# Fitting a three-helix minibinder to a bacterial Aha1-like domain

A tyrosine sits on one strand of this target, offering a binder both an aromatic ring to lean on and a hydroxyl for hydrogen bonds. The site around it includes a lysine, an aspartate and a largely nonpolar helix face. The target is a bacterial Activator of Hsp90 ATPase homologue 1/2-like C-terminal domain-containing protein, possibly just one domain of it.

Target sequence: MTTFSTKRAIPASPSSVFAAFQNPDRLARWWGPHGFTNTFETFEFQPGGKWVFSMHGPDGKTYPNESMFVSIVPNSEIVIRHVCQPHFQLTITLQEHPAGTLLAWEQAFDDDSVANAIRHIVETANEQNLDRLCAEVQSDALSAS

Starting binder, 63 residues: MSEEEIREKIEETAEEALEDAREYFGEDIADDLEEKIEEAAEEYENNLEKFLDFLIAILGEVI

Every structure and outcome here is computed, and none comes from an experiment.

In the starting model, the binder's first helix reaches that tyrosine, target Tyr63, with Asp20 and Tyr24. Its second helix lies along the target helix from Ser113 to Ile121, and its third meets target Pro86, Val114 and Ile118. Each design mutates the best binder so far, called the working design.

## Design 1

With Asp20Ser, Glu45Ala and Leu59Gln, computed binding goes up. On the first helix, Asp20 forms a salt bridge with target Lys61 but sits near the like charge of target Asp59. Serine removes that repulsion and hydrogen-bonds to target Lys61 and Tyr63, although binder Glu16 loses its own bridge to Lys61. Binder positions 45 and 59 make little or no contact before or after. No single mutation can take the credit, and all three are carried forward.

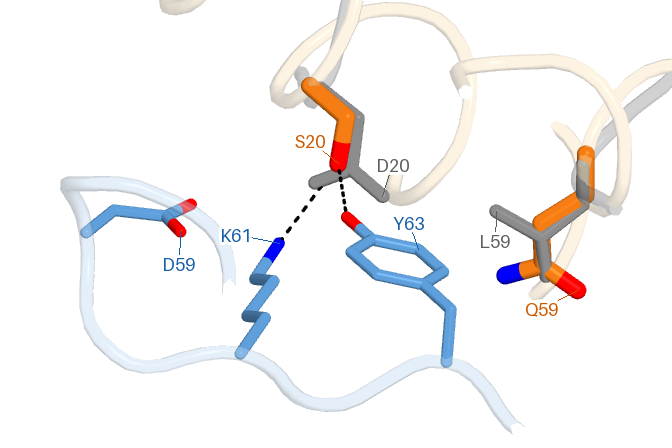
Asp20Ser and Leu59Gln, with old side chains in gray, new ones in orange, and target Asp59, Lys61 and Tyr63 in blue. Only one of the repeated predictions is pictured each time, with dashes for its possible hydrogen bonds; a bond that most other predictions lack is treated as absent in the text.

## Design 2

Asp32Lys, Ala57Ile and Ile63Met come out far behind in the prediction. In the working design, Asp32 rests against target His120, Ala57 against target Pro86 and Val114, and the terminal Ile63 against target Phe36, Met55 and Tyr63. The variant cannot be placed reliably, so crowding by the larger residue at 57 is only a guess. The mutations are dropped.

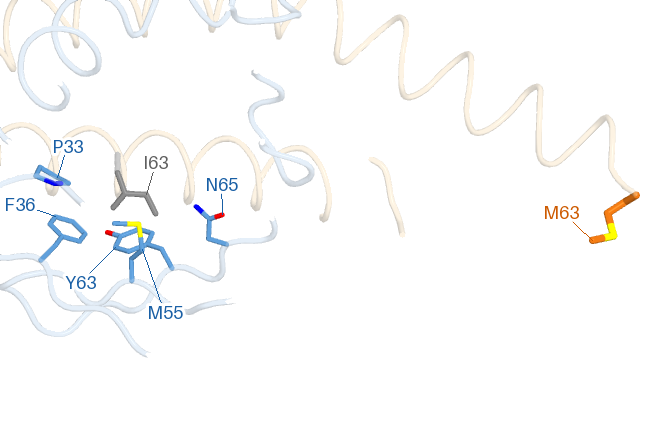
Ile63Met, overlaid on the earlier pose, near target Phe36, Met55 and Tyr63.

## Design 3

Phe25Val, Lys36Leu and Phe54Tyr are predicted to destabilize the complex severely, and none is kept. Binder Phe25 spans target Pro33, Ile121, Thr124 and Ala125, while binder Lys36 and Phe54 both meet target Ala117. Valine may be too short to replace the ring, but the model gives no trustworthy arrangement in which to check.

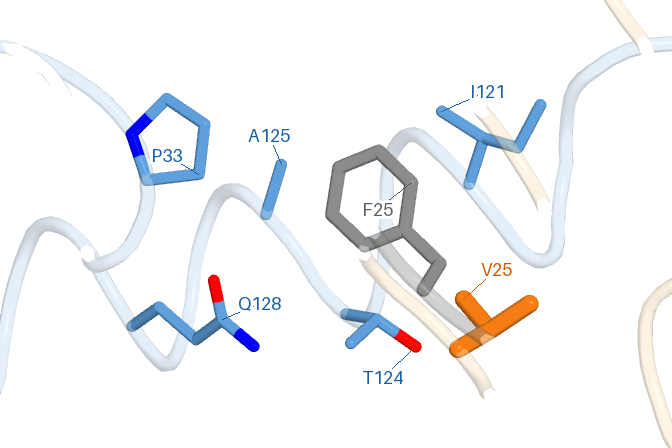
Phe25Val, superposed on the earlier pose, with target Pro33, Ile121, Thr124 and Ala125.

## Design 4

Tyr44Trp, Gly60Asn and Glu61Gly come out ahead in the prediction. On the second helix, tryptophan settles against target Ser113, which tyrosine only brushes. On the third, Glu61 lies against target Pro86, Phe109 and Ile118. Glycine gives up most of that contact, but may spare the cost of holding a charge in nonpolar surroundings. Binder position 60 stays peripheral. All three join the working design.

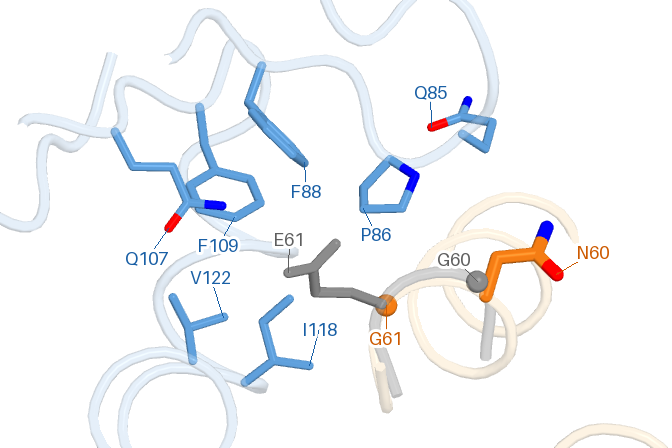
Glu61Gly and Gly60Asn beside target Gln85, Pro86, Phe109 and Ile118.

## Design 5

Tyr24Asn, Trp44Lys and Gly61Ile leave computed binding about level. Asparagine covers less surface than Tyr24, yet keeps the hydrogen bonds to target Asp59 and Tyr63 and adds one to the Asp59 backbone. Lysine only grazes target Ser113, while isoleucine fills in against target Pro86, Phe109 and Ile118. Gains and losses may cancel, and the working design stands.

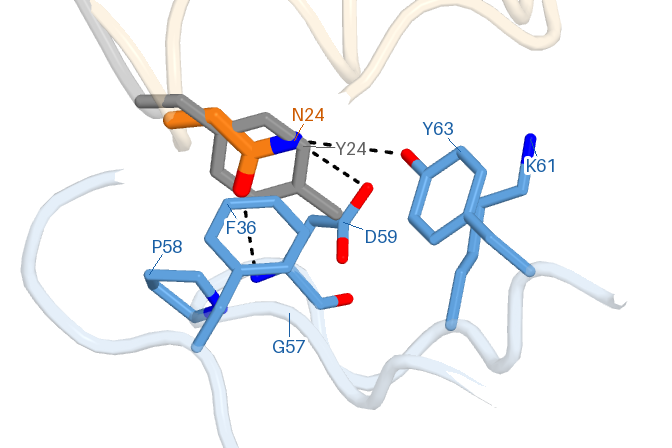
Tyr24Asn among target Phe36, Pro58, Asp59 and Tyr63.

## Design 6

After Ile29Thr, Asn60Val and Ile63Val, computed binding goes down. Second-helix Ile29 reaches target His120, Ile121 and Thr124, whereas the smaller, more polar threonine retains only Ile121. That is a plausible cause, since binder Val63 keeps its predecessor's partners and Val60 moves closer to target Gln85. The set is discarded.

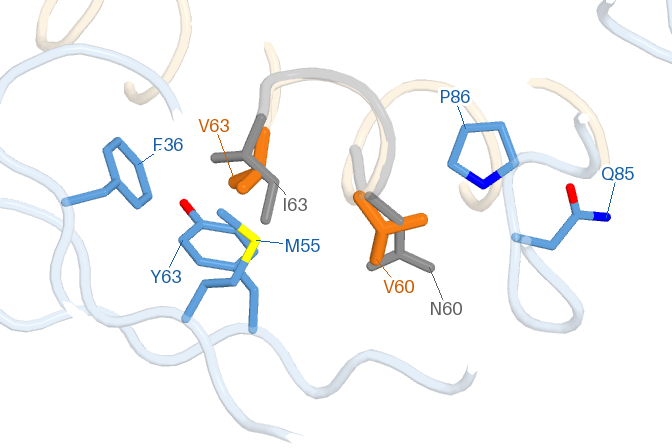
Ile63Val and Asn60Val with target Phe36, Met55, Tyr63 and Gln85.

## Design 7

Glu16Trp, Glu23His and Ile63Tyr send computed binding sharply down and are not retained. Beforehand, Glu16 skims target Lys61, Glu23 lies against target Asp59, and Ile63 occupies the patch around target Met55. Tyrosine might be too bulky for that patch, though the variant has no dependable placement to show it.

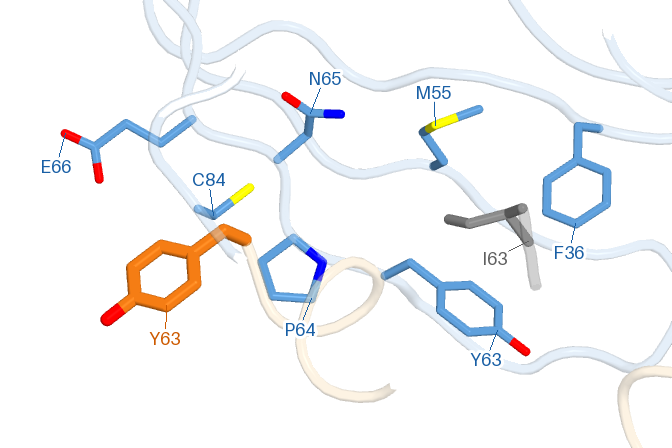
Binder Ile63Tyr, laid onto the earlier pose, near target Phe36, Met55, Tyr63 and Asn65.

## Design 8

Leu33Ile and Val62Tyr fall far behind in the prediction. Binder residue 33 switches from target Ala117 to Ile118, and its neighbor Asp32 loses target His120. Yet the new tyrosine gains contact with target Phe36, Tyr63 and Ile121, including a hydrogen bond to Tyr63. These contacts do not explain so large a drop. Neither mutation is kept.

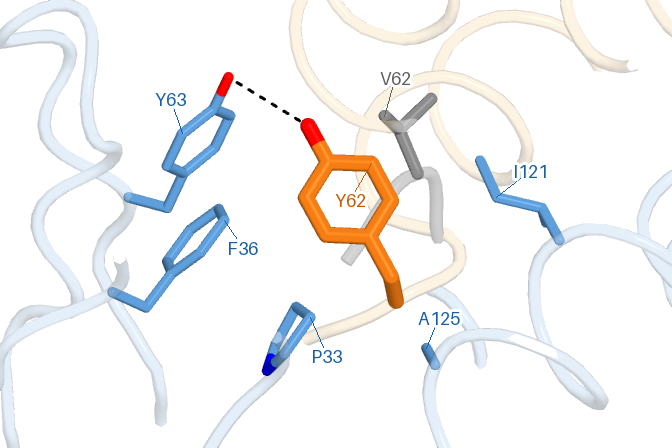
Val62Tyr near target Phe36, Tyr63 and Ile121, with the old binder laid onto the new pose.

## Design 9

Ser20Asp, Trp44Tyr and Gly61Tyr are predicted to destabilize the complex. Aspartate restores both the salt bridge to target Lys61 and the like charge beside Asp59, and binder residue 44 loosens from target Ser113. Binder Tyr61 covers target Pro86, Ile118, Ile121 and Val122, but binder Ile63 loses target Phe36 and Tyr63. The new ring may be displacing the binder's tail. The working design is unchanged.

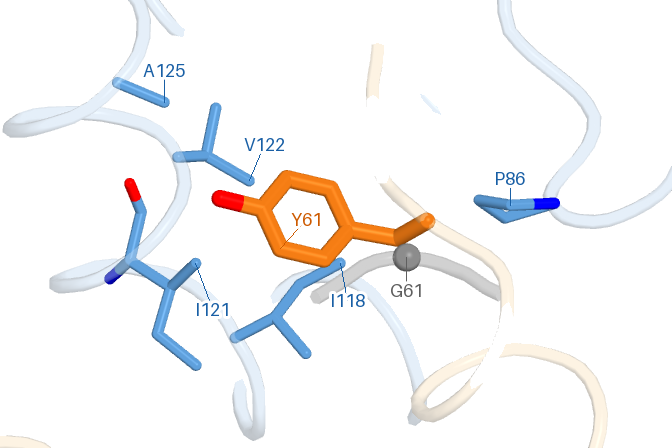
Gly61Tyr with target Pro86, Ile118, Ile121 and Val122.

## Design 10

With Tyr24Arg and Gln59Arg, computed binding drops steeply. Binder Tyr24 nestles among target Phe36, Pro58, Asp59 and Tyr63, hydrogen-bonding to the last two. Arginine there keeps only Phe36 and, despite its charge, forms no salt bridge with Asp59. Binder Ser20 loses its hydrogen bonds too. New contact between binder Arg59 and target Tyr63 apparently cannot compensate, and the pair is dropped.

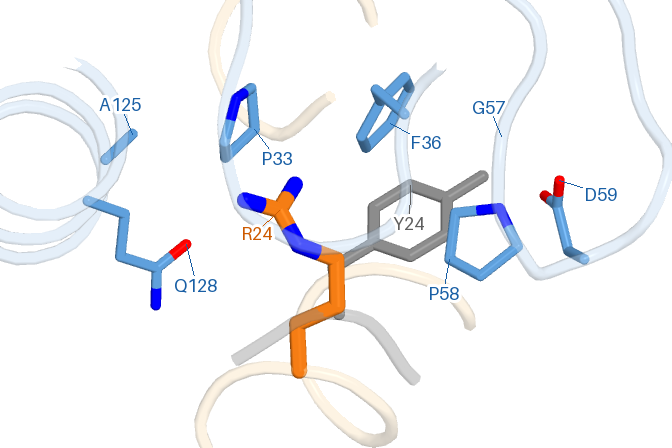
Tyr24Arg beside target Phe36, Pro58 and Asp59.

## Design 11

Tyr24Arg, Phe25Tyr and Gln59His come out far behind in the prediction and are set aside. Arg24 again lacks the hydrogen bonds to target Asp59 and Tyr63. Tyr25 holds target Ile121 and Thr124 but misses Pro33 and Ala125, and binder His59 has no stable partner. Shared with the previous design, Arg24 is the leading suspect.

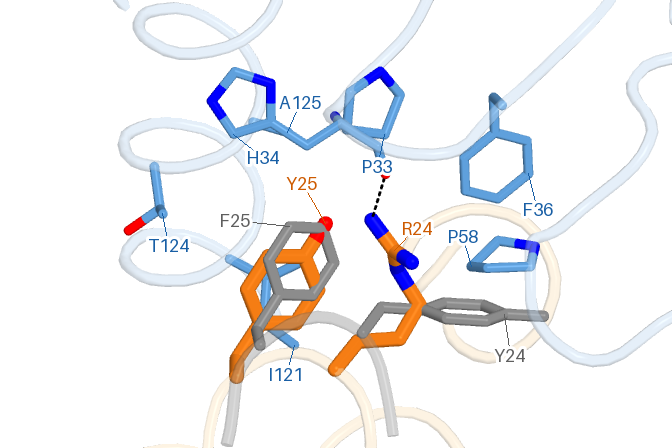
Tyr24Arg and Phe25Tyr with target Phe36, Pro58, Ile121 and Thr124.

## Design 12

Ser20Asp, Glu23Val and Phe25Tyr make little difference to computed binding. With Tyr24 in place, Tyr25 keeps all of phenylalanine's partners, suggesting that the extra hydroxyl is tolerated. Asp20 brings back its mix of attraction and repulsion, while binder Glu19 loses a salt bridge to target Lys61 and Val23 scarcely reaches target Asp59. Nothing is carried forward.

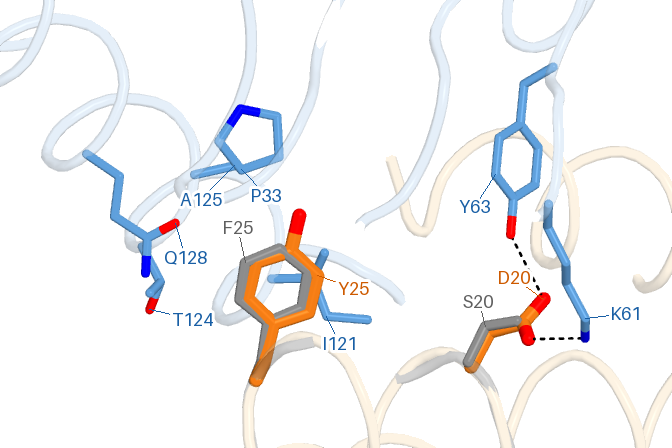
Phe25Tyr and Ser20Asp with target Pro33, Lys61, Tyr63 and Ile121.

## Design 13

Phe25Tyr and Ile63Ala are predicted to stabilize the complex. Tyr25 still covers target Pro33, Ile121, Thr124 and Ala125, and alanine, small as it is, still meets target Phe36, Met55 and Tyr63. Binder Ala57 gains contact with target Pro86, and binder Val62 with target Tyr63. A smaller final residue may let the third helix seat more closely, although alanine is not tested alone. Both mutations enter the working design.

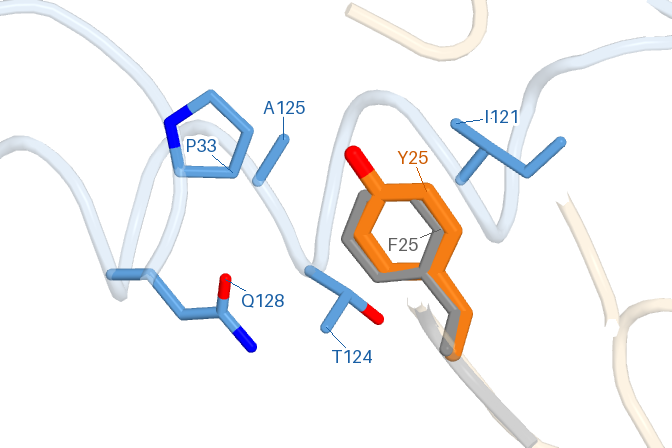
Phe25Tyr against target Pro33, Ile121, Thr124 and Ala125.

## Design 14

Ser20Asp, Ile58Val and Val62Ile finish roughly even in the prediction. Asp20 again takes over from Glu19 in bridging to target Lys61, so serine's advantage looks modest at most. On the third helix, Val58 keeps target Ile118 but loses Val114, and binder Ile62 only brushes target Tyr63. These conservative swaps seem tolerated, but the set is not adopted.

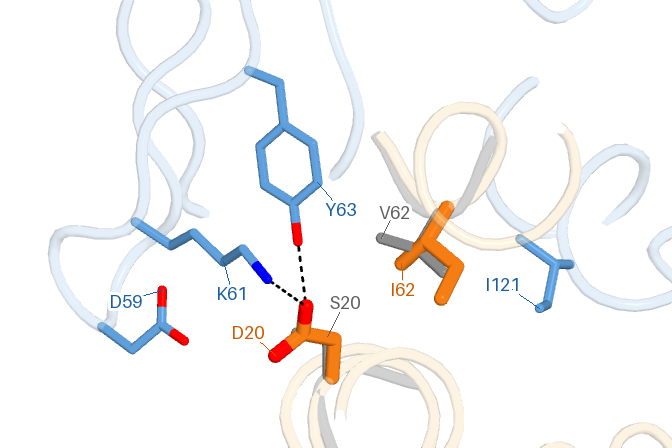
Ser20Asp and Val62Ile near target Asp59, Lys61, Tyr63 and Ile121.

## Design 15

With Met1Arg, Ile56Glu and Asn60Gly, computed binding holds steady. The binder's first residue has no lasting contact in either form, Glu56 just reaches target Gln85, and Gly60 skims target Gln85 and Pro86 as asparagine does. Such marginal positions probably contribute little. The working design stays as it is.

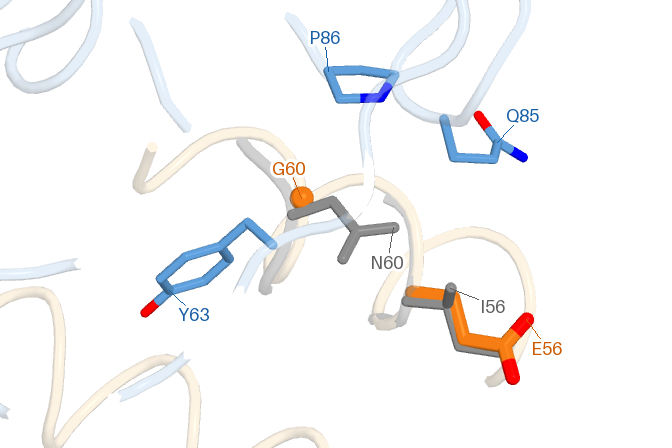
Asn60Gly and Ile56Glu with target Tyr63, Gln85 and Pro86.

## Design 16

Glu12Ile and Glu19Arg are predicted to leave the complex about as stable as before. Binder position 12 stays out of the interface. Reversing the charge at 19 removes the salt bridge to target Lys61, and binder Ser20 loses its hydrogen bond to the same lysine, which suggests those links are dispensable. Neither mutation is kept.

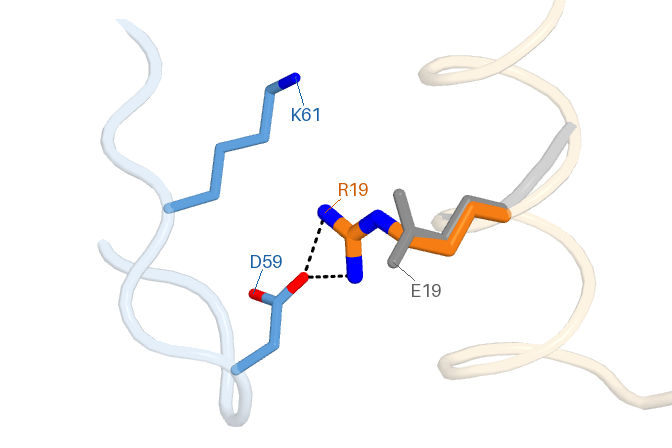
Glu19Arg near target Asp59 and Lys61.

## Design 17

Ser20Trp and Lys36Trp drive computed binding far down. Trp20 trades serine's hydrogen bonds for contact with target Phe36 and Pro58, both partners of binder Tyr24, which in turn loses its hold on target Asp59. The large ring seems to intrude on that polar cluster. Trp36 adds contact with target Asn116, but the pair is discarded.

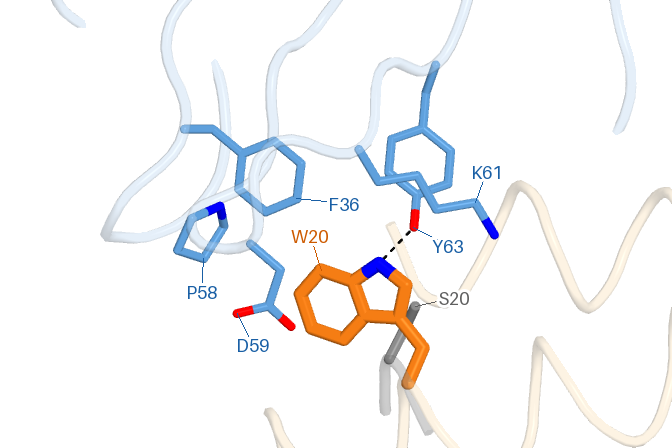
Ser20Trp among target Phe36, Pro58, Asp59, Lys61 and Tyr63.

## Design 18

Tyr24Phe, Ile29Leu and Gln59Gly come out behind in the prediction. Phenylalanine keeps tyrosine's neighbors but, lacking the hydroxyl, cannot hydrogen-bond to target Asp59 or Tyr63. Leu29 picks up target Thr124 as binder Tyr25 loses it, and Gly59 gives up only a faint contact. The missing hydroxyl is the likeliest cause, consistent with the tolerance of Asn24 earlier. None is retained.

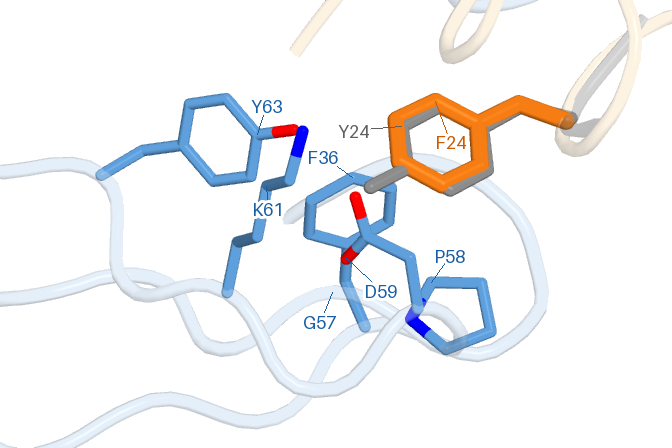
Tyr24Phe beside target Phe36, Pro58, Asp59 and Tyr63.

## Design 19

Ile29Tyr, Lys36Tyr and Gly61Ile are predicted to destabilize the complex. Tyr29 leaves target His120 and hydrogen-bonds to the backbone of target Ala117, Tyr36 adds target Asn116, and Ile61 covers the patch around target Ile118. However, the binder shifts, and its Ser20 loses the hydrogen bonds to target Lys61 and Tyr63. The combined bulk may be levering it out of position. The set is dropped.

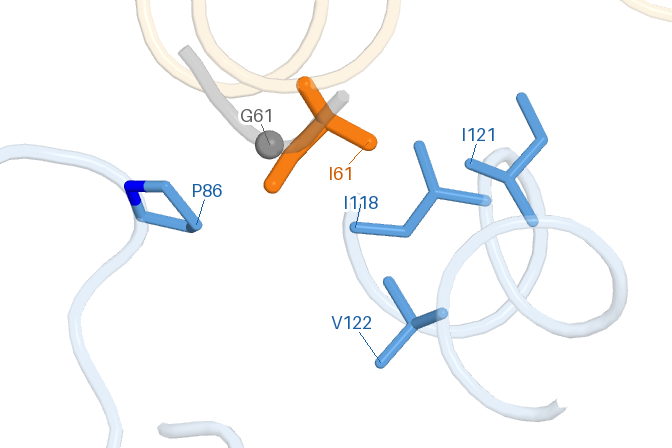
Gly61Ile with target Pro86, Ile118, Ile121 and Val122.

## What this target wants from a binder

Design 13 is the best overall, far ahead of the start in the prediction. It carries Asp20Ser, Phe25Tyr, Tyr44Trp, Glu45Ala, Leu59Gln, Gly60Asn, Glu61Gly and Ile63Ala.

Final sequence: MSEEEIREKIEETAEEALESAREYYGEDIADDLEEKIEEAAEEWANNLEKFLDFLIAIQNGVA

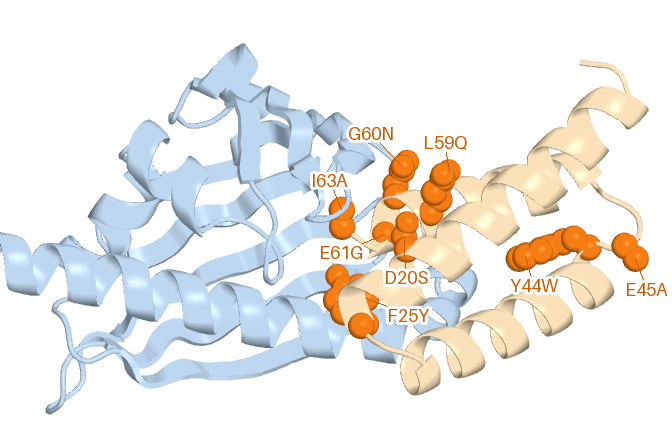
The whole final complex, with the target in pale blue, the binder in pale orange and side chains that differ from the start as orange spheres.

Because the mutations come in groups, preferences at single positions are inferences. On the binder's first helix, the predictions favor a residue at 24 that hydrogen-bonds to target Asp59 and Tyr63, as tyrosine and asparagine do. They also favor a small polar residue at binder position 20, and an aromatic ring at 25 to span target Pro33 and Ile121.

Along the target helix, the favored design uses binder Ile29, Leu33, Trp44, Phe54, Ala57 and Ile58 as a mostly nonpolar surface. Its tail is compact, with glycine at 61 and alanine at 63, the latter against target Phe36, Met55 and Tyr63.

The predictions argue against arginine or phenylalanine at binder position 24 and tryptophan at 20, and more tentatively against large rings at 29, 36 and 61 to 63. They favor keeping the hydrogen bonds around target Tyr63 over adding bulk to gain contact elsewhere.